A helical minibinder against a Glutamicibacter MarR family protein

The binder covers a mostly helical surface of a MarR family protein from Glutamicibacter, where leucines, methionines and tryptophans lie among positively charged side chains. It is 72 residues long and lays two helices against this surface.

Target sequence: MNTDLAAAAEPAREDLGPAATGDDFSHRFEALEHQLVQLMVNNTHAKRNLAARFGDQLPPAALPVLALVLKNDHIAQSELCSQLMIDKASLSRLVTRMEEVGLLVRSLDPEDRRVSRLSATDEARTRWRALMGEHRSRWRSKVSEWPRDDVDRLIGLLDRLNIDLREN

Starting binder: MSEESEFFYRLQLVIAQFAYLFILYDIVDNDNWSKEEYKEAARLLLQADKEFDEWMEEVERRSRRRSRRRRR

This is the structural model for those sequences.
Amino acid sequence: MNTDLAAAAEPAREDLGPAATGDDFSHRFEALEHQLVQLMVNNTHAKRNLAARFGDQLPPAALPVLALVLKNDHIAQSELCSQLMIDKASLSRLVTRMEEVGLLVRSLDPEDRRVSRLSATDEARTRWRALMGEHRSRWRSKVSEWPRDDVDRLIGLLDRLNIDLREN
Amino acid sequence: MSEESEFFYRLQLVIAQFAYLFILYDIVDNDNWSKEEYKEAARLLLQADKEFDEWMEEVERRSRRRSRRRRR
């Protein structure tokens, strides 16, 4: 596609970078930003993989929708749209896909046939408990392998961050 | 936006994305949330997805602009 990849002599520019007095913190801040991007990328893969286990080609956006239907049996589709602040066409596509893969059933309100109501199937409840529980359990297991002091330090750093975020 | 403000905004998105599945699990499988609370949480998680997608699109645009500069 692009023949300019050979111009990737960017290391020489980095050698000529900003003044040394500010570079230590700038480098640390860039490293933090890189870690945030990596966490977001990795988490995006995890969400996509998990959603696909609920149903073929199901997008991650389906998971909050399914959660609300699981908590609110027979919820009106218009109410779900309003509560999630998602446009009608987008919600309709998600609902249709979830019906196709056996997670939701749609019915008409017996008092007003213009109202579409949604319920989760028994299969959806079974998959939710298995897959979401597995996800939580795998993370608990991985973190349990970390040195205790590292876990305690992370907790303290997150507490510090929560304090800073509350002030915004 | 200041460097510190952008960092905290991005960190908020990362936290929301990481907590996403844990929060949804807790909403469905535990009875710790009032109806108003879990509806608001689900809305905010979906909104954070939209903001995350916007951030990733901006990162992609910056990468494309860098490639164009090299060709010139």

All structures and binding effects here are calculated, and only experiments could confirm them. Each variant is made from and compared with the reference, the best design so far, which is initially the starting binder.

V28I enlarges binder Val28, which sits late in the first helix against target Ala67, Leu70 and Trp128. Predicted binding is about the same, and the reference stays. Isoleucine gives up target Ala67 and reaches Arg125 and Arg129, apparently an even trade.

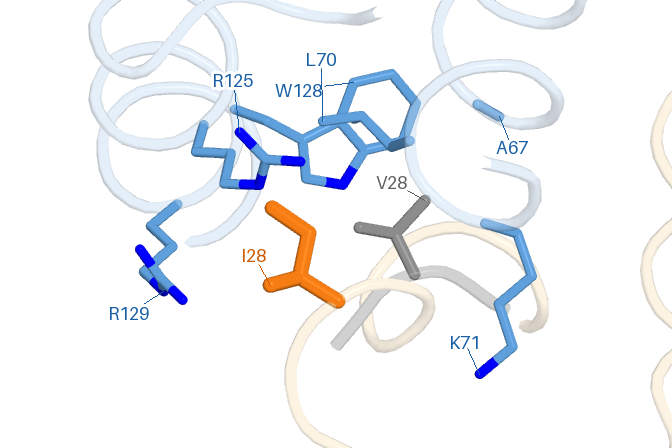
V28I near target Ala67, Leu70 and Trp128, with the old side chain gray, the new one orange and target residues blue. Here and below, any dashes link polar atoms that lie close in one sampled model; the text follows the consensus of the predictions, so the two can differ.

L24F and L46E alter one leucine in each helix. Binder Leu24 touches target Leu63, Pro64 and Trp128, while binder Leu46 meets target Ala61 and Ile86. The calculation strongly disfavors the pair. The binder cannot be placed reliably, so its contacts are unknown. A crowded ring or a charge among nonpolar neighbors could be responsible.

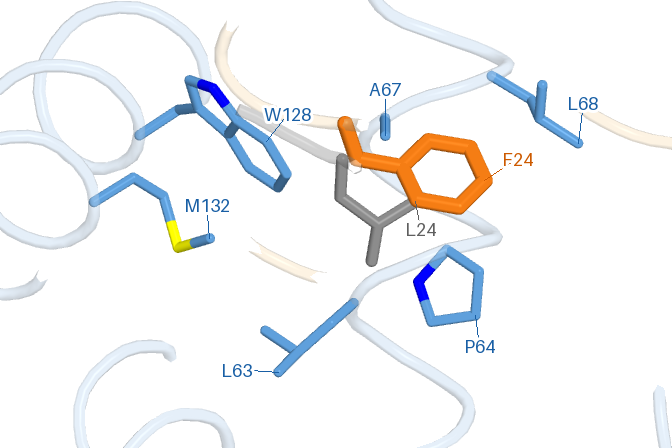
L24F with target Leu63, Pro64 and Trp128.

L24N puts a polar group at the same site, and N30I replaces a binder loop residue that grazes target Lys71. Predicted binding is far weaker, and no dependable binding geometry emerges. Both variants lacking Leu24 fare badly, suggesting that its size and nonpolar character matter, though neither isolates it.

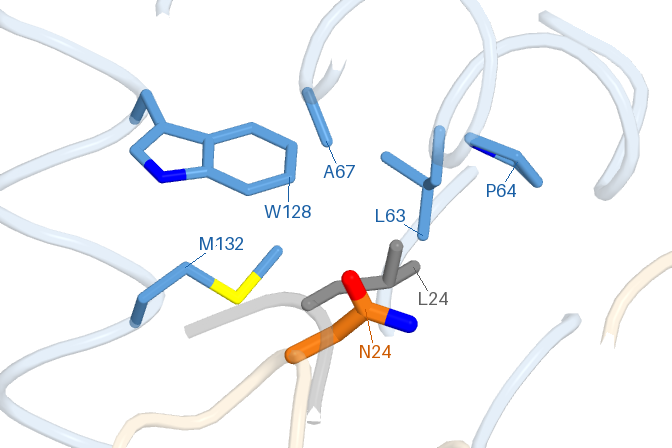
L24N with target Leu63, Pro64 and Trp128.

L21K replaces a first-helix leucine lying among target Lys47, Leu50, Met132 and His135. The variant is a poorer predicted binder. The lysine only brushes target Asn43 and Ala46, probably because a positive charge fits badly in a largely nonpolar site bordered by another lysine.

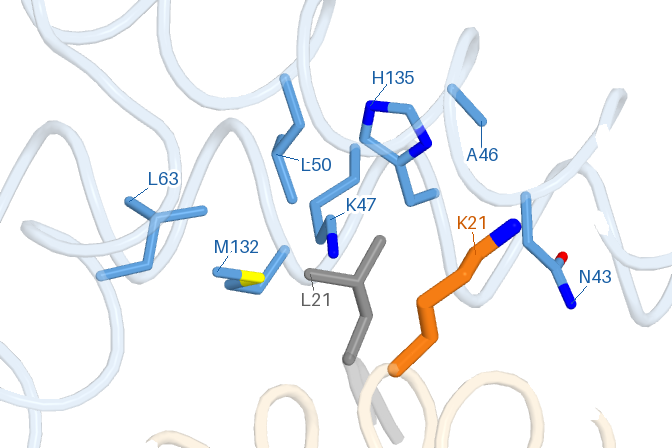
L21K among target Lys47, Leu50, Met132 and His135.

V14P changes a first-helix valine resting on target Leu36. The calculation shows no real preference. Proline touches target Met40 as well as Leu36, but its tendency to strain a helix may cancel the added packing.

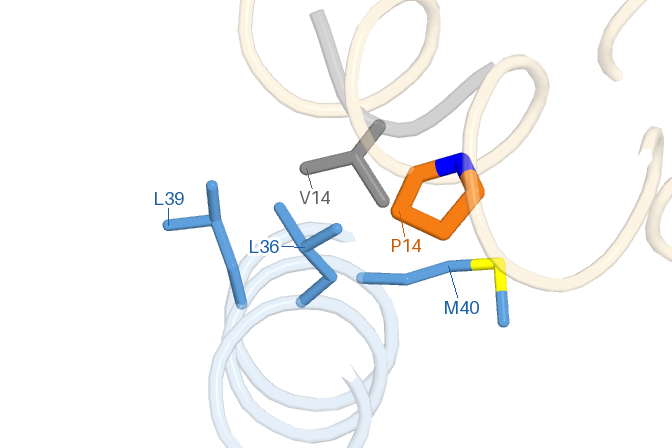
V14P beside target Leu36, Leu39 and Met40.

Y38Q removes a second-helix tyrosine that lies against target Leu68, Lys71 and Asn72 and hydrogen-bonds to the last. Predicted binding hardly moves. Glutamine keeps only the Lys71 contact, so the ring and its hydrogen bond seem dispensable, or small shifts elsewhere compensate.

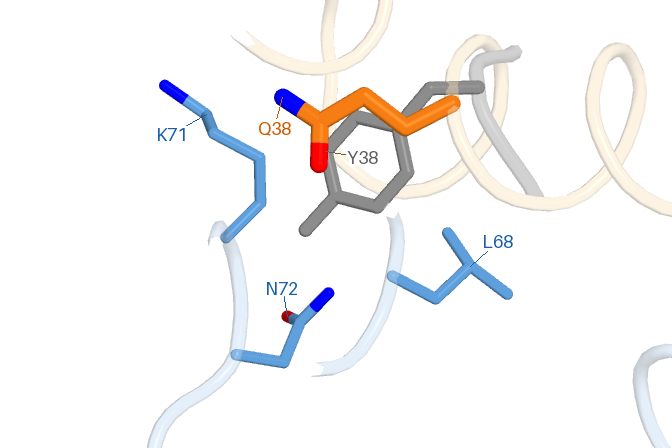
Y38Q with target Leu68, Lys71 and Asn72.

E3T changes a first-helix residue with no lasting target contact, and V28T adds a hydroxyl where valine meets target Ala67, Leu70 and Trp128. Together they leave predicted binding essentially unchanged. Binder Thr28 gains a hydrogen bond to target Trp128 while binder Asp29 loses one, which may balance out.

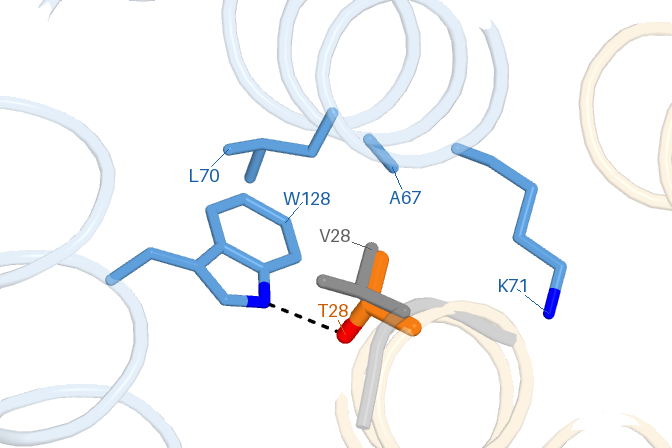
V28T near target Ala67, Leu70 and Trp128.

Y38R puts a positive charge in place of the tyrosine touching target Leu68, Lys71 and Asn72. It is neither favored nor disfavored, and the starting binder remains the reference. Arginine lies against target Lys71 despite their like charges, another sign of a tolerant position.

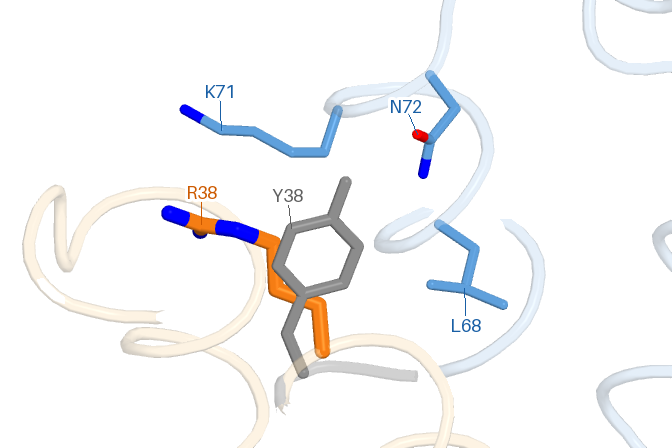
Y38R with target Leu68, Lys71 and Asn72.

V14A trims the binder valine that contacts target Leu36. Predicted binding is stronger, and this variant becomes the reference. Alanine touches target Leu36 and Met40, but so does proline, so those contacts alone do not explain the gain. Alanine plausibly combines a close fit with a helix preference that valine and proline lack.

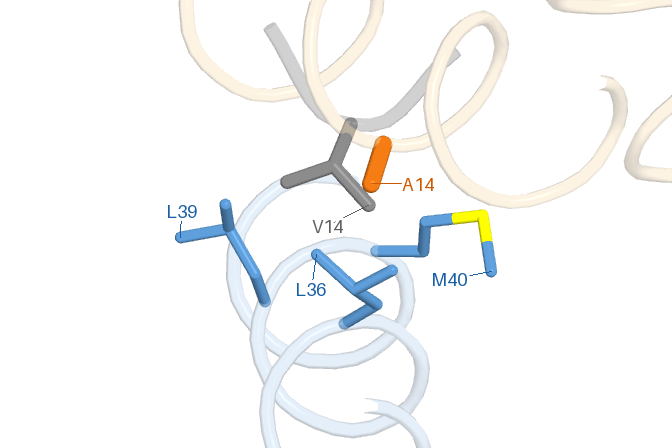
V14A beside target Leu36, Leu39 and Met40.

R10Y and Q17G both fall in the first helix. Binder Arg10 skims target Glu33, Leu36 and Met40, while binder Gln17 rests on target Met40 and hydrogen-bonds to Lys47. The calculation favors the pair, and both are carried forward. Neither new residue makes much contact, but the backbone of binder Ala14 now hydrogen-bonds to target Asn43, and binder Phe22 and Leu24 reach target His135 and Met132, respectively. The helix may settle closer, though neither change can be credited alone.

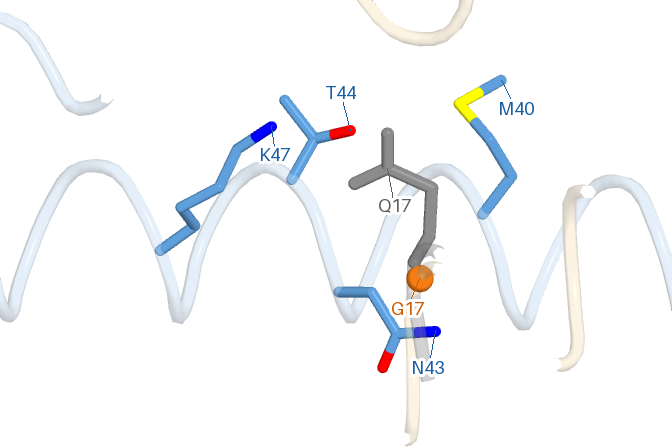
Q17G near target Met40, Asn43 and Lys47.

M56E replaces a second-helix methionine that covers target Met40, Val41 and Thr44. The variant is a comparable predicted binder and is not kept. Glutamate forms a salt bridge with target Arg48, which seems to repay the lost packing and no more.

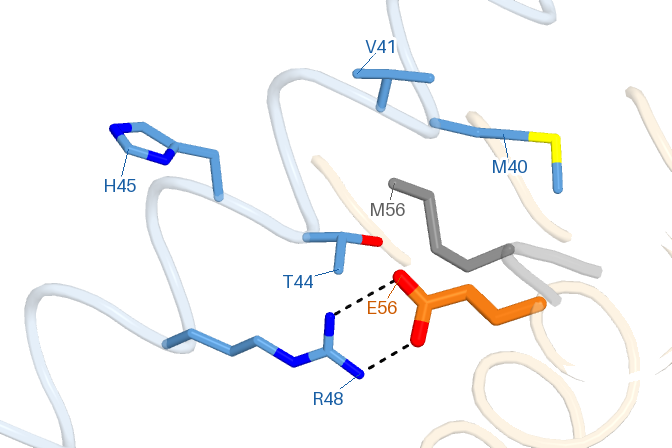
M56E with target Met40, Val41, Thr44 and Arg48.

F52Q changes a second-helix phenylalanine that, in this reference, only lightly touches target Met40 and Lys47. The result is a better predicted binder and the new reference. Glutamine hydrogen-bonds to target Lys47, which lost a partner with Q17G. Binder Tyr20 also gains contact with target Pro64 and a hydrogen bond to the backbone of Pro60. An amide likely suits this charged spot better than an underused ring.

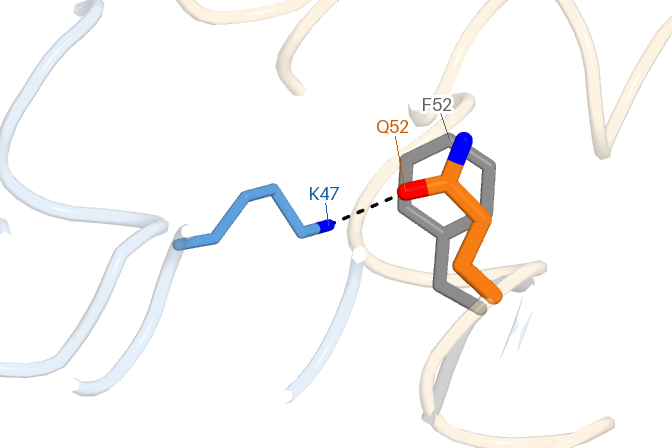
F52Q beside target Lys47.

F18L shrinks a first-helix residue pressed against target Asn43 and Trp139. Predicted binding is weaker. Leucine touches target Leu39 instead, and binder Leu21 slips off target Leu50 and Met132. The ring is probably needed to reach the tryptophan and keep its neighbors seated.

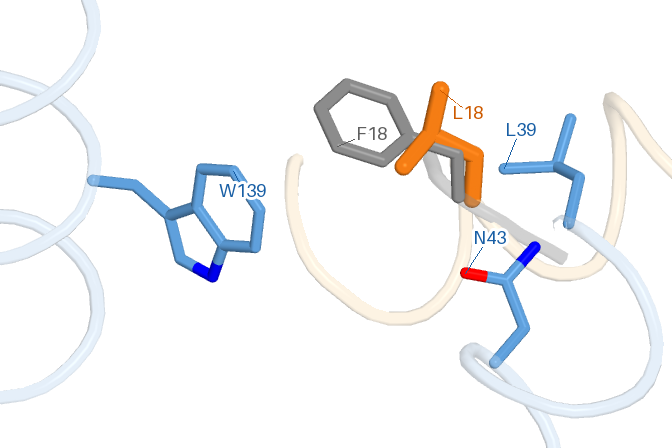
F18L with target Leu39, Asn43 and Trp139.

Y25E replaces a first-helix tyrosine lying across target Met132, Gly133 and Arg136. The calculation disfavors it. Glutamate makes a salt bridge with target Arg136 but loses Gly133, and binder Leu21 loses target Met132. The charge pair apparently cannot replace the broad face of the ring.

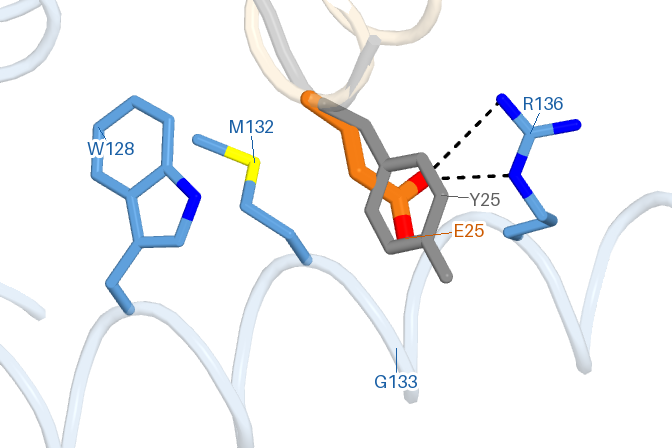
Y25E with target Met132, Gly133 and Arg136.

L21F enlarges the binder leucine now held by target Leu50, Met132 and His135. This gives a poorer predicted binder. The ring leaves target Met132 for Ala46 and Lys47, and binder Phe22 loses target His135. Since lysine is also disfavored here, the site seems to select for shape as well as nonpolar character.

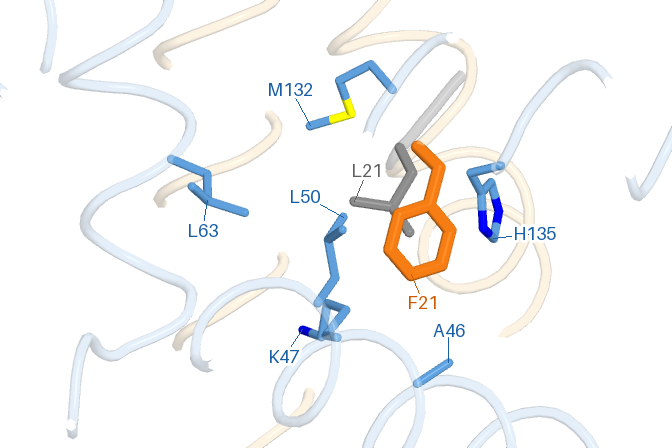
L21F among target Ala46, Leu50, Met132 and His135.

F22K swaps a first-helix ring, set against target His135, Arg136 and Trp139, for lysine. Predicted binding is much weaker. The lysine finds no stable partner, and binder Tyr25 loses target Met132. Lost aromatic packing is the likely cause, perhaps with repulsion from target Arg136.

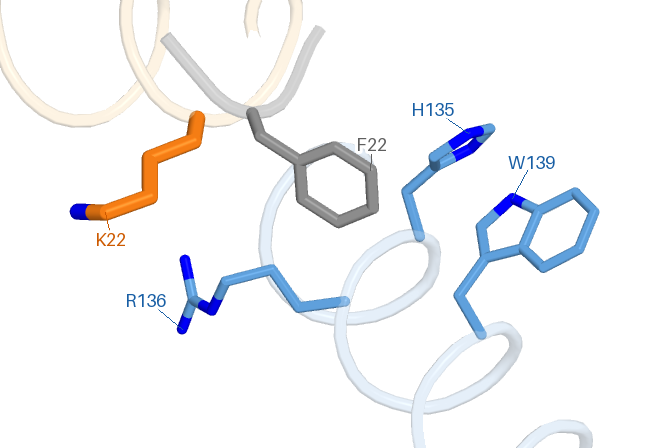
F22K near target His135, Arg136 and Trp139.

L21F and M56E together replace the leucine touching target Leu50, Met132 and His135 and the methionine touching target Met40, Val41 and Thr44. The combination is heavily disfavored by the calculation. Each new residue makes the contacts it makes alone, so these do not explain the larger drop. Binder Phe7, Tyr20 and Phe22 each lose a contact, hinting that disturbing both helices loosens the wider interface.

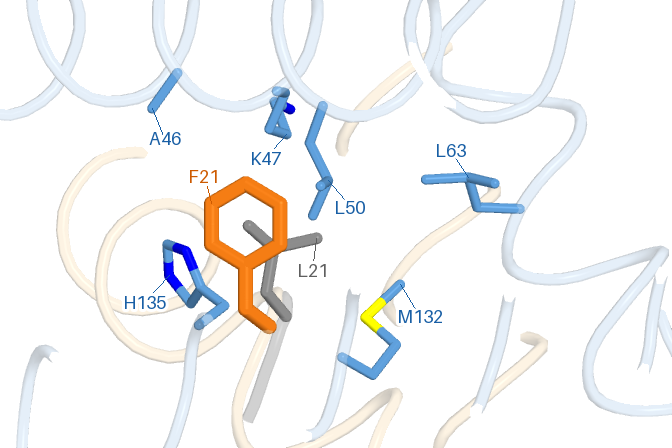
L21F, from the variant with M56E, among target Leu50, Met132 and His135.

The best design is the reference established by F52Q, which also carries V14A, R10Y and Q17G. Its predicted binding is far stronger than that of the starting binder, and its interface is modelled with confidence.

Final binder: MSEESEFFYYLQLAIAGFAYLFILYDIVDNDNWSKEEYKEAARLLLQADKEQDEWMEEVERRSRRRSRRRRR

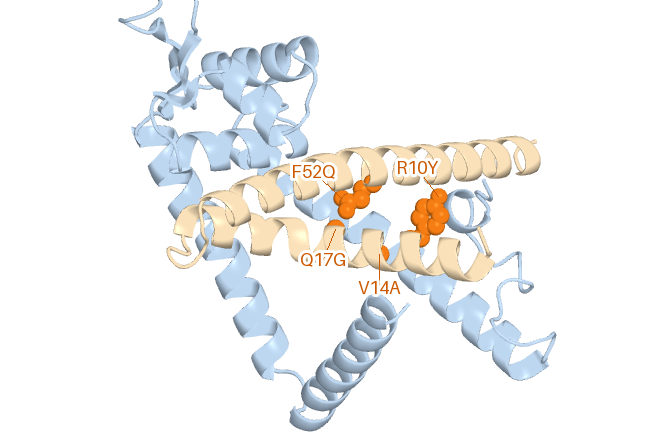
The whole final complex, with the target pale blue, the binder pale orange and side chains that differ from the start as orange spheres.

The predictions favor a nonpolar core on the binder's first helix. Aromatic rings are preferred at Phe18 and Phe22, against target Trp139, and at Tyr25, across target Met132, Gly133 and Arg136. Leucine is preferred at binder position 21, between target Leu50 and Met132, and probably at 24, beside target Trp128. Binder Leu46 may matter too, but like Leu24 it is tested only in combination.

Around this core, the calculation favors alanine at binder position 14, glycine at 17 together with tyrosine at 10, and a hydrogen-bonding glutamine at 52 facing target Lys47. Binder positions 28 and 38 tolerate the substitutions tried, as does 56 when changed alone. The predictions argue against putting charges in the core, even where a salt bridge can form, and against resizing its side chains, even when they stay nonpolar.